# Nanobody variants against a bacterial putative PilT-like protein

Target sequence: MLAFLFKERGYEKILDLLEKAAQTDQVLFIAAPNWAEVRYMVERKVGAGRWSEVQHKLLGLPLEVVPADQPLAELAGEIKAIRKMSLADCFAAALARQKKADLYTGDPEFKSVEKDIKVLWL

Starting nanobody: EVQLVESGGGLVQPGRSLTLSCAASGFTISDYNLGWYRQAPGKQRELVAAILYRYRNYADSVKGRFTISRDNAKNSIYLQMNSLRPEDTALYYCAAWKIRDLDAYWGQGTQVTVSS

Predicted structure:
């Protein structure tokens, strides 16, 4: 299974990954706090009135939004206590650990977790 | 000229089945994301089912009851709706979009009414 952080500058590469996942019947995962980042980036770029349209299209892709439940939040908090990463990035790392999945990112903050998680750099 | 035309809607009793069809013209559906959306009065339009290559996604409220399919040779998209419920009552639209395009092609919709 694949996990990733959507806020990376490699947006076009993320779309390529989603299309490839659809071709192979695989699913990419995103943590709910990172989904919040997707919303604000979309609204900043194309306006708040267009989010519903963009959301409906994104939810048609092989992308699963994983709730930030207590187990995931506790794991993210554990990472945050040790690493200099934003809380949202800690949720992405926690999700990758929980799913035993590779993490796609272009954010160099994730070098601090490479020992624990396979990071596929964008 | 791009066109999506839905058909197969109607009035049915709860528990019955309907098949919606959507005929596309002016473009070839094979490379498109395809979906069925619905809108009940006073509510926002919502995704019912989507298909992209091998991947299919369904709204939780319709999983196990509805099936999306396509026939590339007939350039058509279908929605098989089984075990219909009153809450499935809505105007159903088919849509087609490319993954990188913000805009989509939309049909005009076909009404499905589920009532005793």
């Amino acid at each position: 299974m694949l996990a990733f952080l959507f806020k990376e500058r490699g947006y076009e590469k993320i779309l390529d990954l989603l299309e490839k996942a659809a071709q192979t019947d695989q699913v990419l995962f995103i943590a709910a706090p990172n989904w919040a980042e997707v919303r604000y980036m979309v609204e900043r770029k194309v306006g708040a009135g267009r989010w519903s349209e963009v959301q409906h299209k994104l939810l048609g892709l092989p992308l699963e939004v994983v709730p930030a439940d207590q187990p995931l939040a506790e794991l993210a908090g554990e990472i945050k206590a040790i690493r200099k990463m934003s809380l949202a990035d800690c949720f992405a790392a926690a999700l990758a650990r929980q799913k035993k999945a590779d993490l796609y990112t272009g954010d160099p903050e994730f070098k601090s977790v490479e020992k624990d998680i396979k990071v596929l750099w964008l | 000229e791009v066109q999506l035309v839905e058909s197969g809607g109607g009035l049915v009793q709860p528990g019955r089945s309907l098949t919606l069809s959507c005929a596309a013209s002016g473009f070839t559906i094979s490379d498109y994301n395809l979906g069925w959306y619905r809108q009940a009065p006073g509510k926002q339009r919502e995704l019912v089912a989507a298909i992209l290559y091998r991947y299919r996604n369904y709204a939780d409220s319709v999983k196990g009851r509805f099936t999306i399919s396509r026939d590339n040779a007939k350039n058509s998209i279908y929605l098989q709706m089984n075990s219909l419920r009153p809450e499935d009552t809505a105007l159903y639209y088919c849509a087609a979009w490319k993954i990188r395009d913000l805009d989509a092609y939309w049909g005009q919709g076909t009404q499905v009414t589920v009532s005793s």

The site is largely helical. One target stretch offers acidic Asp16 and Glu19, followed by Ala22 and Gln23. Another runs from Arg50 through His56, Lys57 and Gly60 into a loop bearing Leu61 and Pro62.

All structures and binding outcomes here are computed predictions, not measurements. Numbering is sequential along each chain, rather than by an antibody scheme. Edited residues always belong to the binder, and each round starts from the running best.

## Round 1

Problem: In CDR2, Tyr53 hydrogen-bonds to target Glu19 and lies against Ala22 and Gln23, while Arg54 grazes the surface. Do isoleucine in place of Tyr53 and asparagine in place of Arg54 hold the target more firmly?

Solution: No, less firmly, by prediction. No reliable pose emerges, so the cause is uncertain.

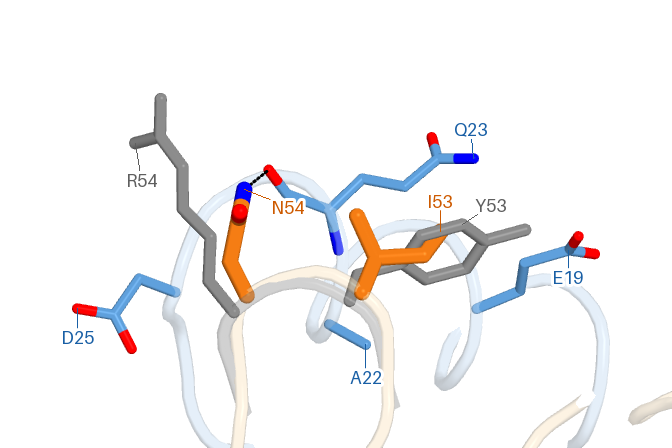
Ile53 and Asn54 near target Glu19, Ala22 and Gln23, with old side chains gray, new ones orange and target residues blue. The close-ups each come from a single predicted structure, whose polar contacts are dashed; the text counts only contacts that most of the models share.

## Round 2

Problem: Binder Tyr55, also in CDR2, rests on target Ala22, Leu61 and Pro62 and hydrogen-bonds to Leu61's backbone. Which way does affinity move with methionine in place of Tyr55 and valine in place of Tyr53?

Solution: Downward, as computed, with no dependable pose. Removing two aromatic rings may cost too much packing.

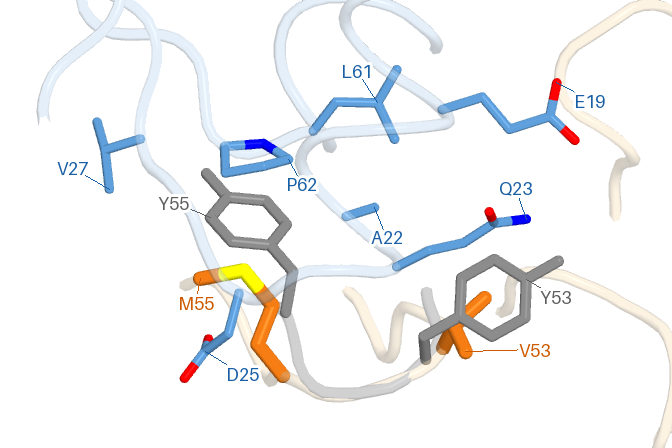
Met55 and Val53 near target Glu19, Ala22 and Pro62.

## Round 3

Problem: CDR3's Ala104 only brushes target Lys57. Do glycine in place of Ala104 and tryptophan in place of Tyr55 improve binding?

Solution: Yes, predicted binding goes up, and both edits carry forward. Trp55 trades the Leu61 hydrogen bond for a backbone bond to target Ala22 and also covers Gly60, while binder Arg54 settles against Gln23. Gly104 stays peripheral, though neither edit is tested alone.

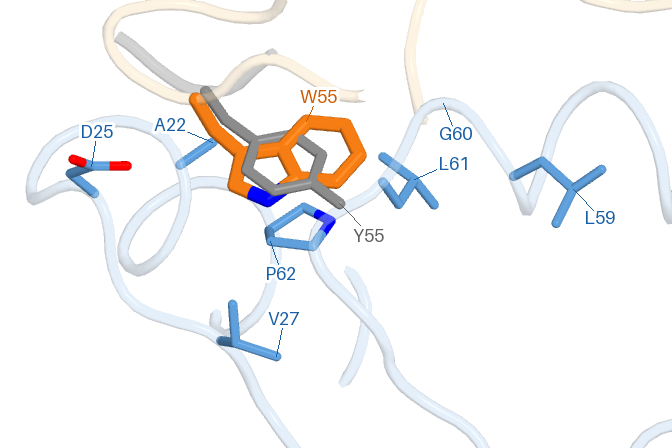
Trp55 near target Ala22, Gly60, Leu61 and Pro62.

## Round 4

Problem: CDR3's Leu102 touches target Val54, and its backbone bonds to Lys57. Would you expect isoleucine in place of Leu102 and asparagine in place of Tyr53 to loosen the hold?

Solution: Yes, the modelled hold loosens. The placement is uncertain, and either edit could be responsible.

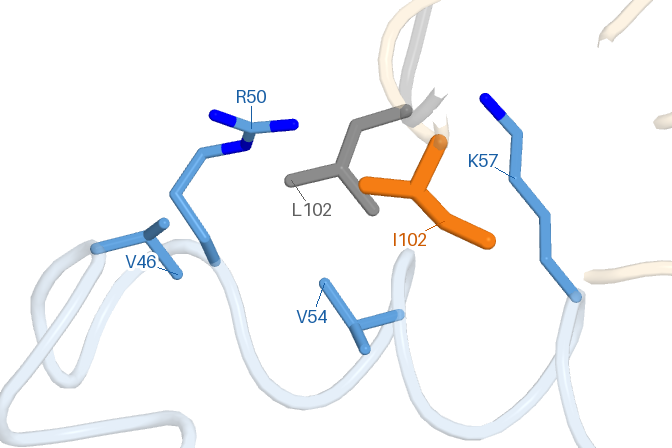
Ile102 near target Val54 and Lys57.

## Round 5

Problem: CDR2's Asn57 hydrogen-bonds to the backbone of target Leu59. Do methionine in place of Asn57 and serine in place of Tyr53 improve or spoil binding?

Solution: They are predicted to spoil it, leaving no trustworthy pose. Plausibly, methionine cannot replace that bond, nor serine the ring's surface.

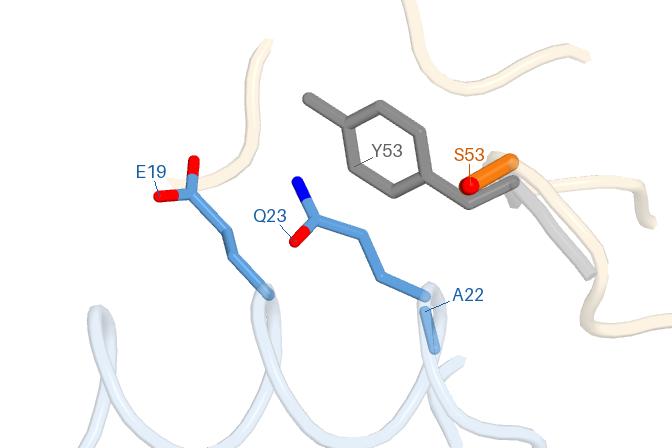
Ser53 near target Glu19, Ala22 and Gln23.

## Round 6

Problem: CDR3's Trp97 leans on target Lys57. Suppose we put aspartate in place of Trp97 and tyrosine in place of Leu102. What happens?

Solution: Binding is expected to weaken. Asp97 scarcely reaches Lys57, and Tyr102 keeps target Val54 but loses its backbone bond. New backbone bonds from binder Lys98 and Ile99 to Lys57 apparently cannot compensate.

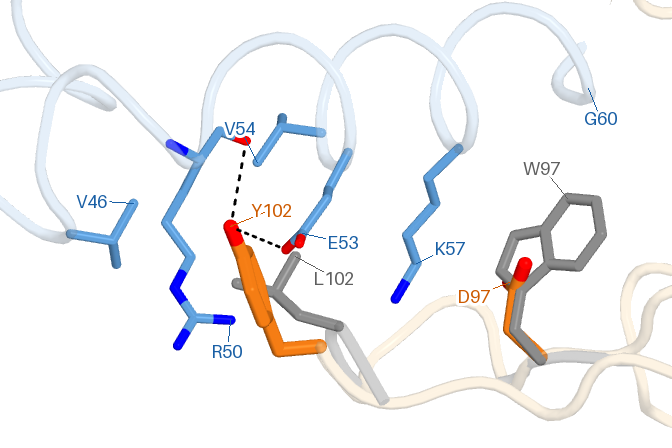
Tyr102 and Asp97 near target Val54 and Lys57.

## Round 7

Problem: Binder Tyr53 faces acidic target Glu19. Does lysine in place of Tyr53 leave the target more firmly bound?

Solution: No, less firmly in the prediction, with no settled pose. This lone edit suggests that an opposite charge cannot replace the ring and its hydroxyl.

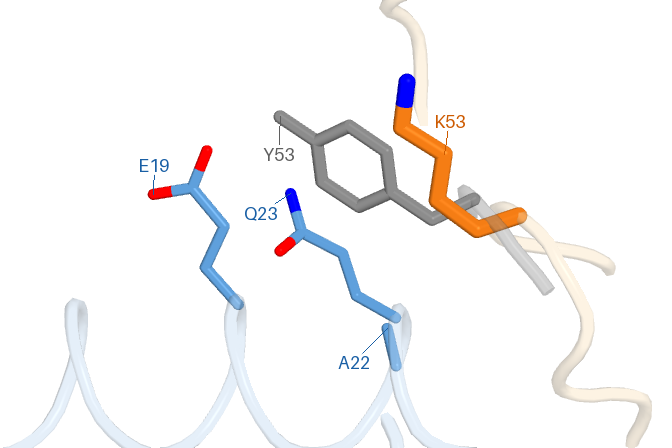
Lys53 near target Glu19, Ala22 and Gln23.

## Round 8

Problem: Binder Arg54 touches target Gln23 and shares a backbone hydrogen bond with Ala22. Where does affinity move with tyrosine in place of Arg54?

Solution: Predicted affinity stays about level, so the running best stands. Tyrosine keeps both contacts, which seem not to require a charge.

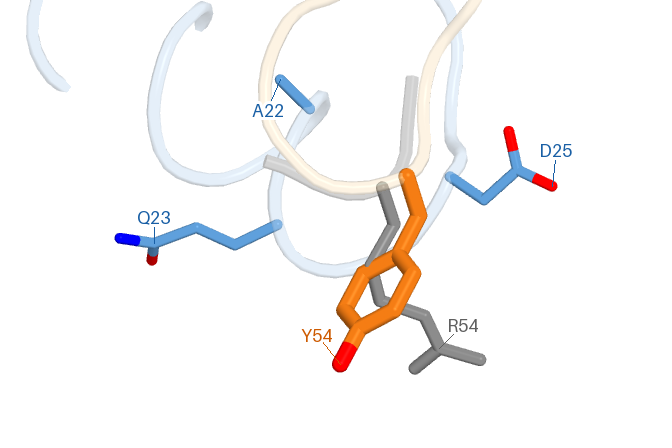
Tyr54 near target Ala22, Gln23 and Asp25.

## Round 9

Problem: CDR3's Asp103 skims target Lys57. Do tryptophan in place of Asp103 and histidine in place of Arg54 help binding?

Solution: No, computed binding is worse. Trp103 meets target Arg50 and Glu53, but His54 loses the Ala22 bond and Gln23 contact, perhaps outweighing that gain.

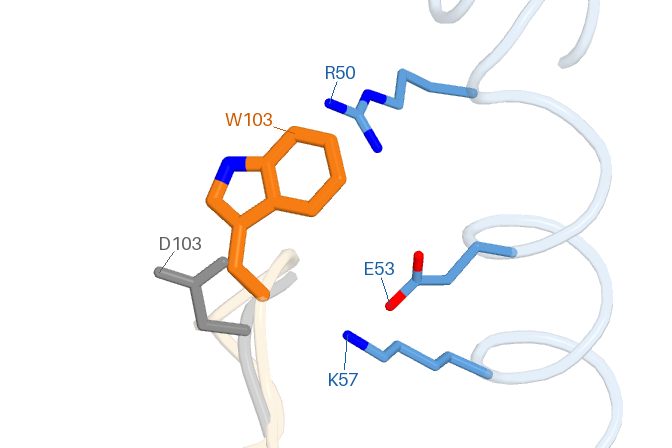
Trp103 near target Arg50, Glu53 and Lys57.

## Round 10

Problem: In CDR3, Ile99 nestles among target Leu15, Leu18, Glu19 and Leu61, while Arg100 forms salt bridges with Asp16 and Glu19. Would arginine in place of Ile99 and histidine in place of Arg100 loosen the hold?

Solution: Yes, the predicted hold loosens greatly, with no reliable pose. Histidine, shorter and mostly neutral, may forfeit those bridges, although its effect is not isolated.

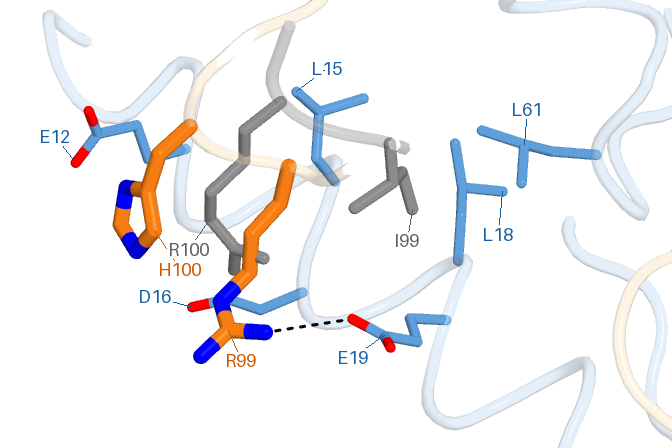
Arg99 and His100 near target Leu15, Asp16 and Glu19.

## Round 11

Problem: CDR1's Asn33 hydrogen-bonds to the backbone of target Gly60, a residue binder Trp55 also covers. Do glutamate in place of Asn33 and leucine in place of Trp55 improve or spoil binding?

Solution: They spoil it, as modelled, and the pose is unresolved. Losing both a hydrogen-bond donor and a broad ring may explain why.

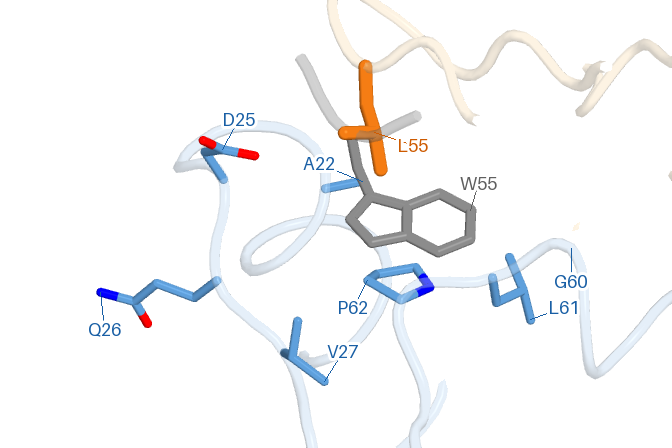
Leu55 near target Ala22, Gly60 and Pro62.

## Round 12

Problem: CDR2's Leu52 contacts target Ala22, as does Trp55. Suppose we put phenylalanine in place of Leu52 and tyrosine in place of Trp55. What follows?

Solution: Predicted binding improves, and both edits join the running best. Phe52 spans target Glu19, Ala22 and Leu61, while Tyr55 regains its bond to Leu61's backbone. Together they probably fill the space between the two target stretches better.

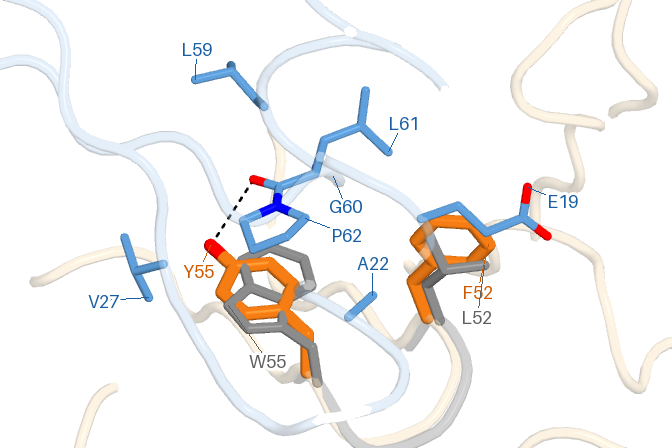
Phe52 and Tyr55 near target Glu19, Ala22 and Leu61.

## Round 13

Problem: At that same patch, does aspartate in place of Phe52 hold the target more firmly?

Solution: No, far less firmly by computation, without a credible pose. A short acid likely sacrifices packing while bringing negative charge near target Glu19.

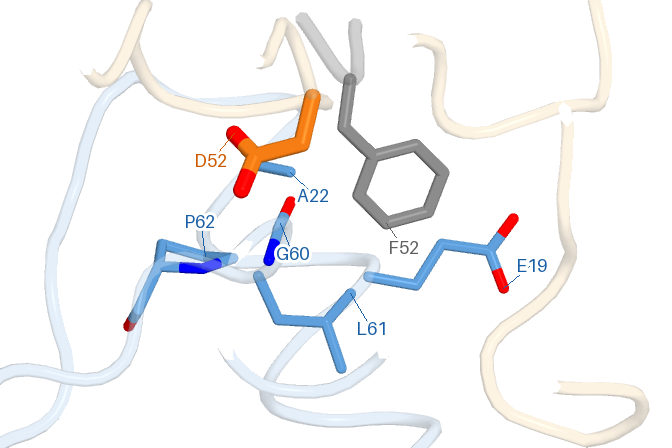
Asp52, overlaid on the earlier design's pose, near target Glu19, Ala22 and Leu61.

## Round 14

Problem: Binder Asp103 now sits near the like charge of target Glu53. Which way does affinity move with glutamate in place of Asp103?

Solution: Hardly anywhere, in the prediction, and the edit is dropped. Glu103 forms a salt bridge with target Arg50, without evident benefit.

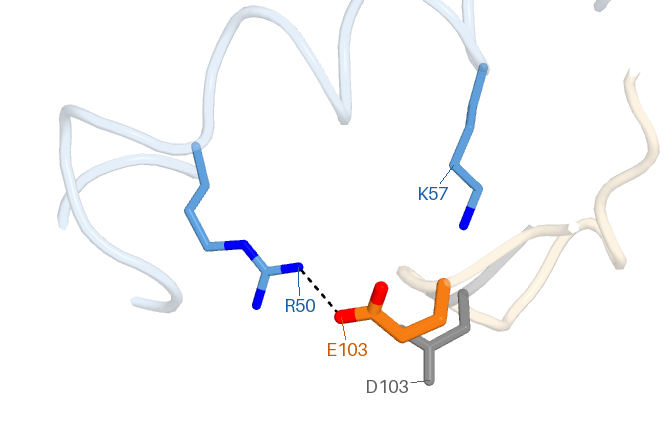
Glu103 near target Arg50 and Lys57.

## Round 15

Problem: Binder Asn33 bonds to target Gly60, and Ile99 touches target Leu15 and Leu61. Do serine in place of Asn33 and arginine in place of Ile99 improve binding?

Solution: No, predicted binding stays about the same, and neither is kept. Ser33 preserves the bond. Arg99 exchanges hydrophobic contacts for salt bridges with target Asp16 and Glu19, possibly an even trade.

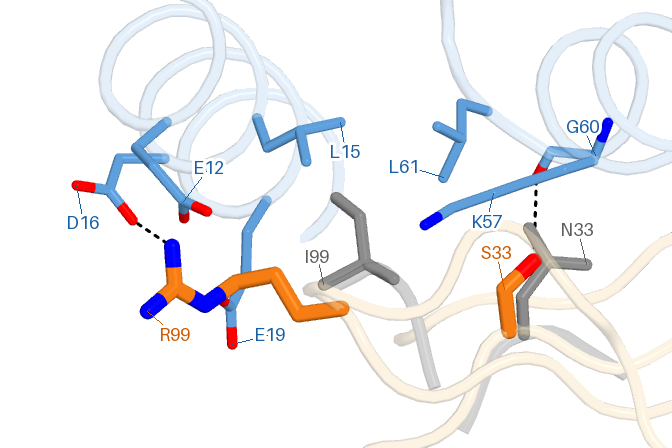
Arg99 and Ser33 near target Asp16, Glu19 and Gly60.

## Round 16

Problem: CDR2's Ala50 just reaches target Gly60, and Arg54 lies against Gln23. Would histidine in place of Ala50 and tryptophan in place of Arg54 loosen the hold?

Solution: Yes, the computed hold loosens. His50 bonds to Gly60's backbone and Trp54 adds target Asp25. However, framework Tyr37 loses its bond to target His56, and framework Leu47 leaves Leu59, suggesting that the added bulk shifts the binder.

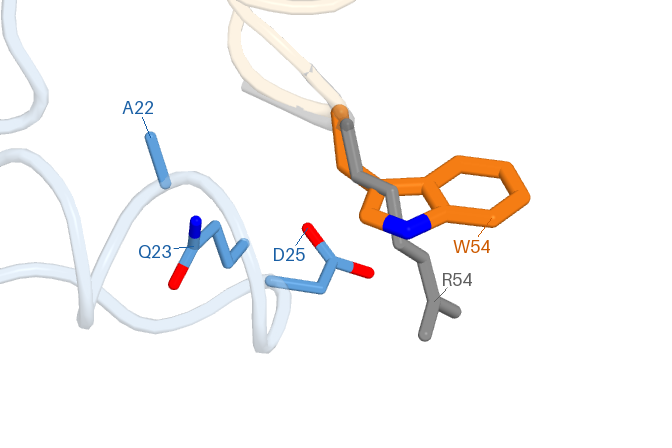
Trp54 near target Ala22, Gln23 and Asp25.

## Round 17

Problem: Binder Tyr53 still bonds to target Glu19, and Ile99 touches Leu15 and Leu61. Does leucine in place of both Tyr53 and Ile99 improve or spoil binding?

Solution: It spoils predicted binding. Both leucines pack, but the Glu19 bond disappears, as do bonds from binder Asn33 and Arg54. Packing alone seems insufficient here.

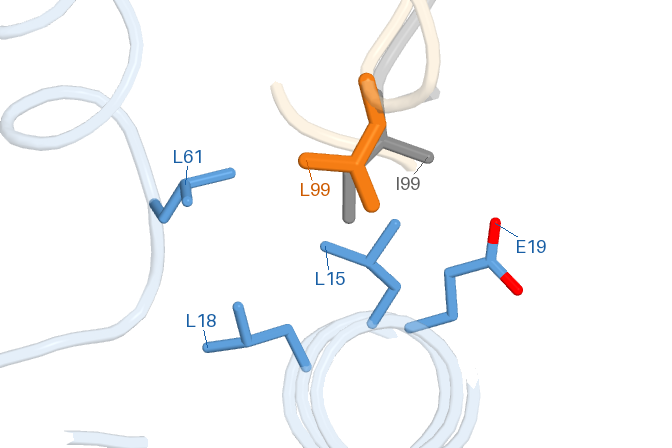
Leu99 near target Leu15, Glu19 and Leu61.

## Round 18

Problem: Suppose we put threonine in place of Tyr53 and tyrosine in place of Asn57, changing the partners of target Glu19 and Leu59. What happens?

Solution: Binding is expected to weaken. Thr53 bonds to target Ala22's backbone, and Tyr57 covers Leu59 and Gly60. The likely cost is both original hydrogen bonds, plus those from binder Asn33 and Tyr37.

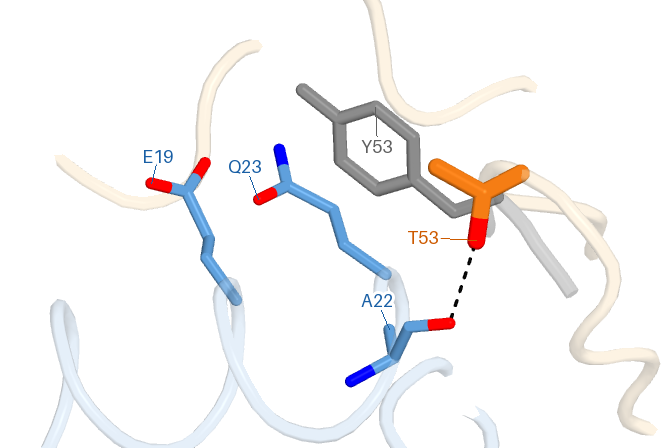
Thr53 near target Glu19, Ala22 and Gln23.

## Round 19

Problem: Binder Asn33 touches target Gly60 and bonds to its backbone. Does isoleucine in place of Asn33 leave the target more firmly bound?

Solution: Yes, far more firmly by prediction, and the edit is kept. Ile33 gives up the bond but fits against target Lys57, Gly60 and Leu61, while binder Trp97 gains contacts with Glu53 and His56. Burying nonpolar surface here probably outweighs the lost bond.

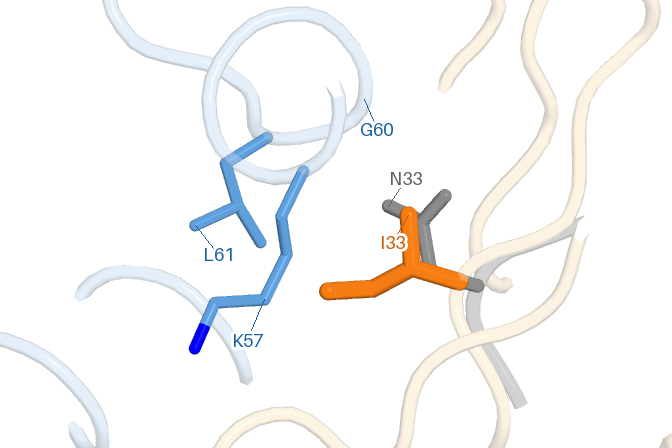
Ile33 near target Lys57, Gly60 and Leu61.

## What this target wants

The overall best design: EVQLVESGGGLVQPGRSLTLSCAASGFTISDYILGWYRQAPGKQRELVAAIFYRYRNYADSVKGRFTISRDNAKNSIYLQMNSLRPEDTALYYCAAWKIRDLDGYWGQGTQVTVSS

It differs from the start at Ile33, Phe52 and Gly104, and is predicted to bind far better, with a confidently modelled interface.

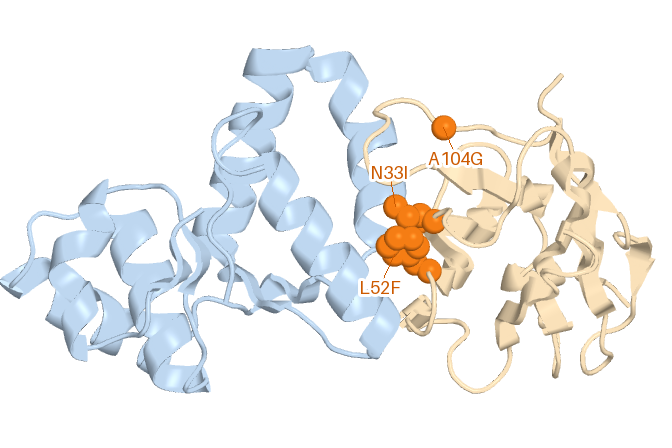
The final complex, with the target pale blue, the binder pale orange and side chains that differ from the start as orange spheres.

The predictions favor a hydrophobic center, with binder Ile33 and Phe52 both against target Leu61. Around it they favor side chains that pack and hydrogen-bond: Tyr53 at target Glu19, Tyr55 at the Leu61 loop, Trp97 at Glu53 and Lys57, and framework Tyr37 at His56. Binder Asn57 bonds to the target backbone, while Arg100 pairs with target Glu12 and Asp16, and Asp103 with target Arg50.

The binder tolerates tyrosine at 54, glutamate at 103, and arginine at 99 alongside serine at 33. The predictions disfavor aspartate at 52 and every tested replacement of Tyr53, though only lysine is tried alone. They also caution against bulky additions that gain local contacts while disturbing those of the framework.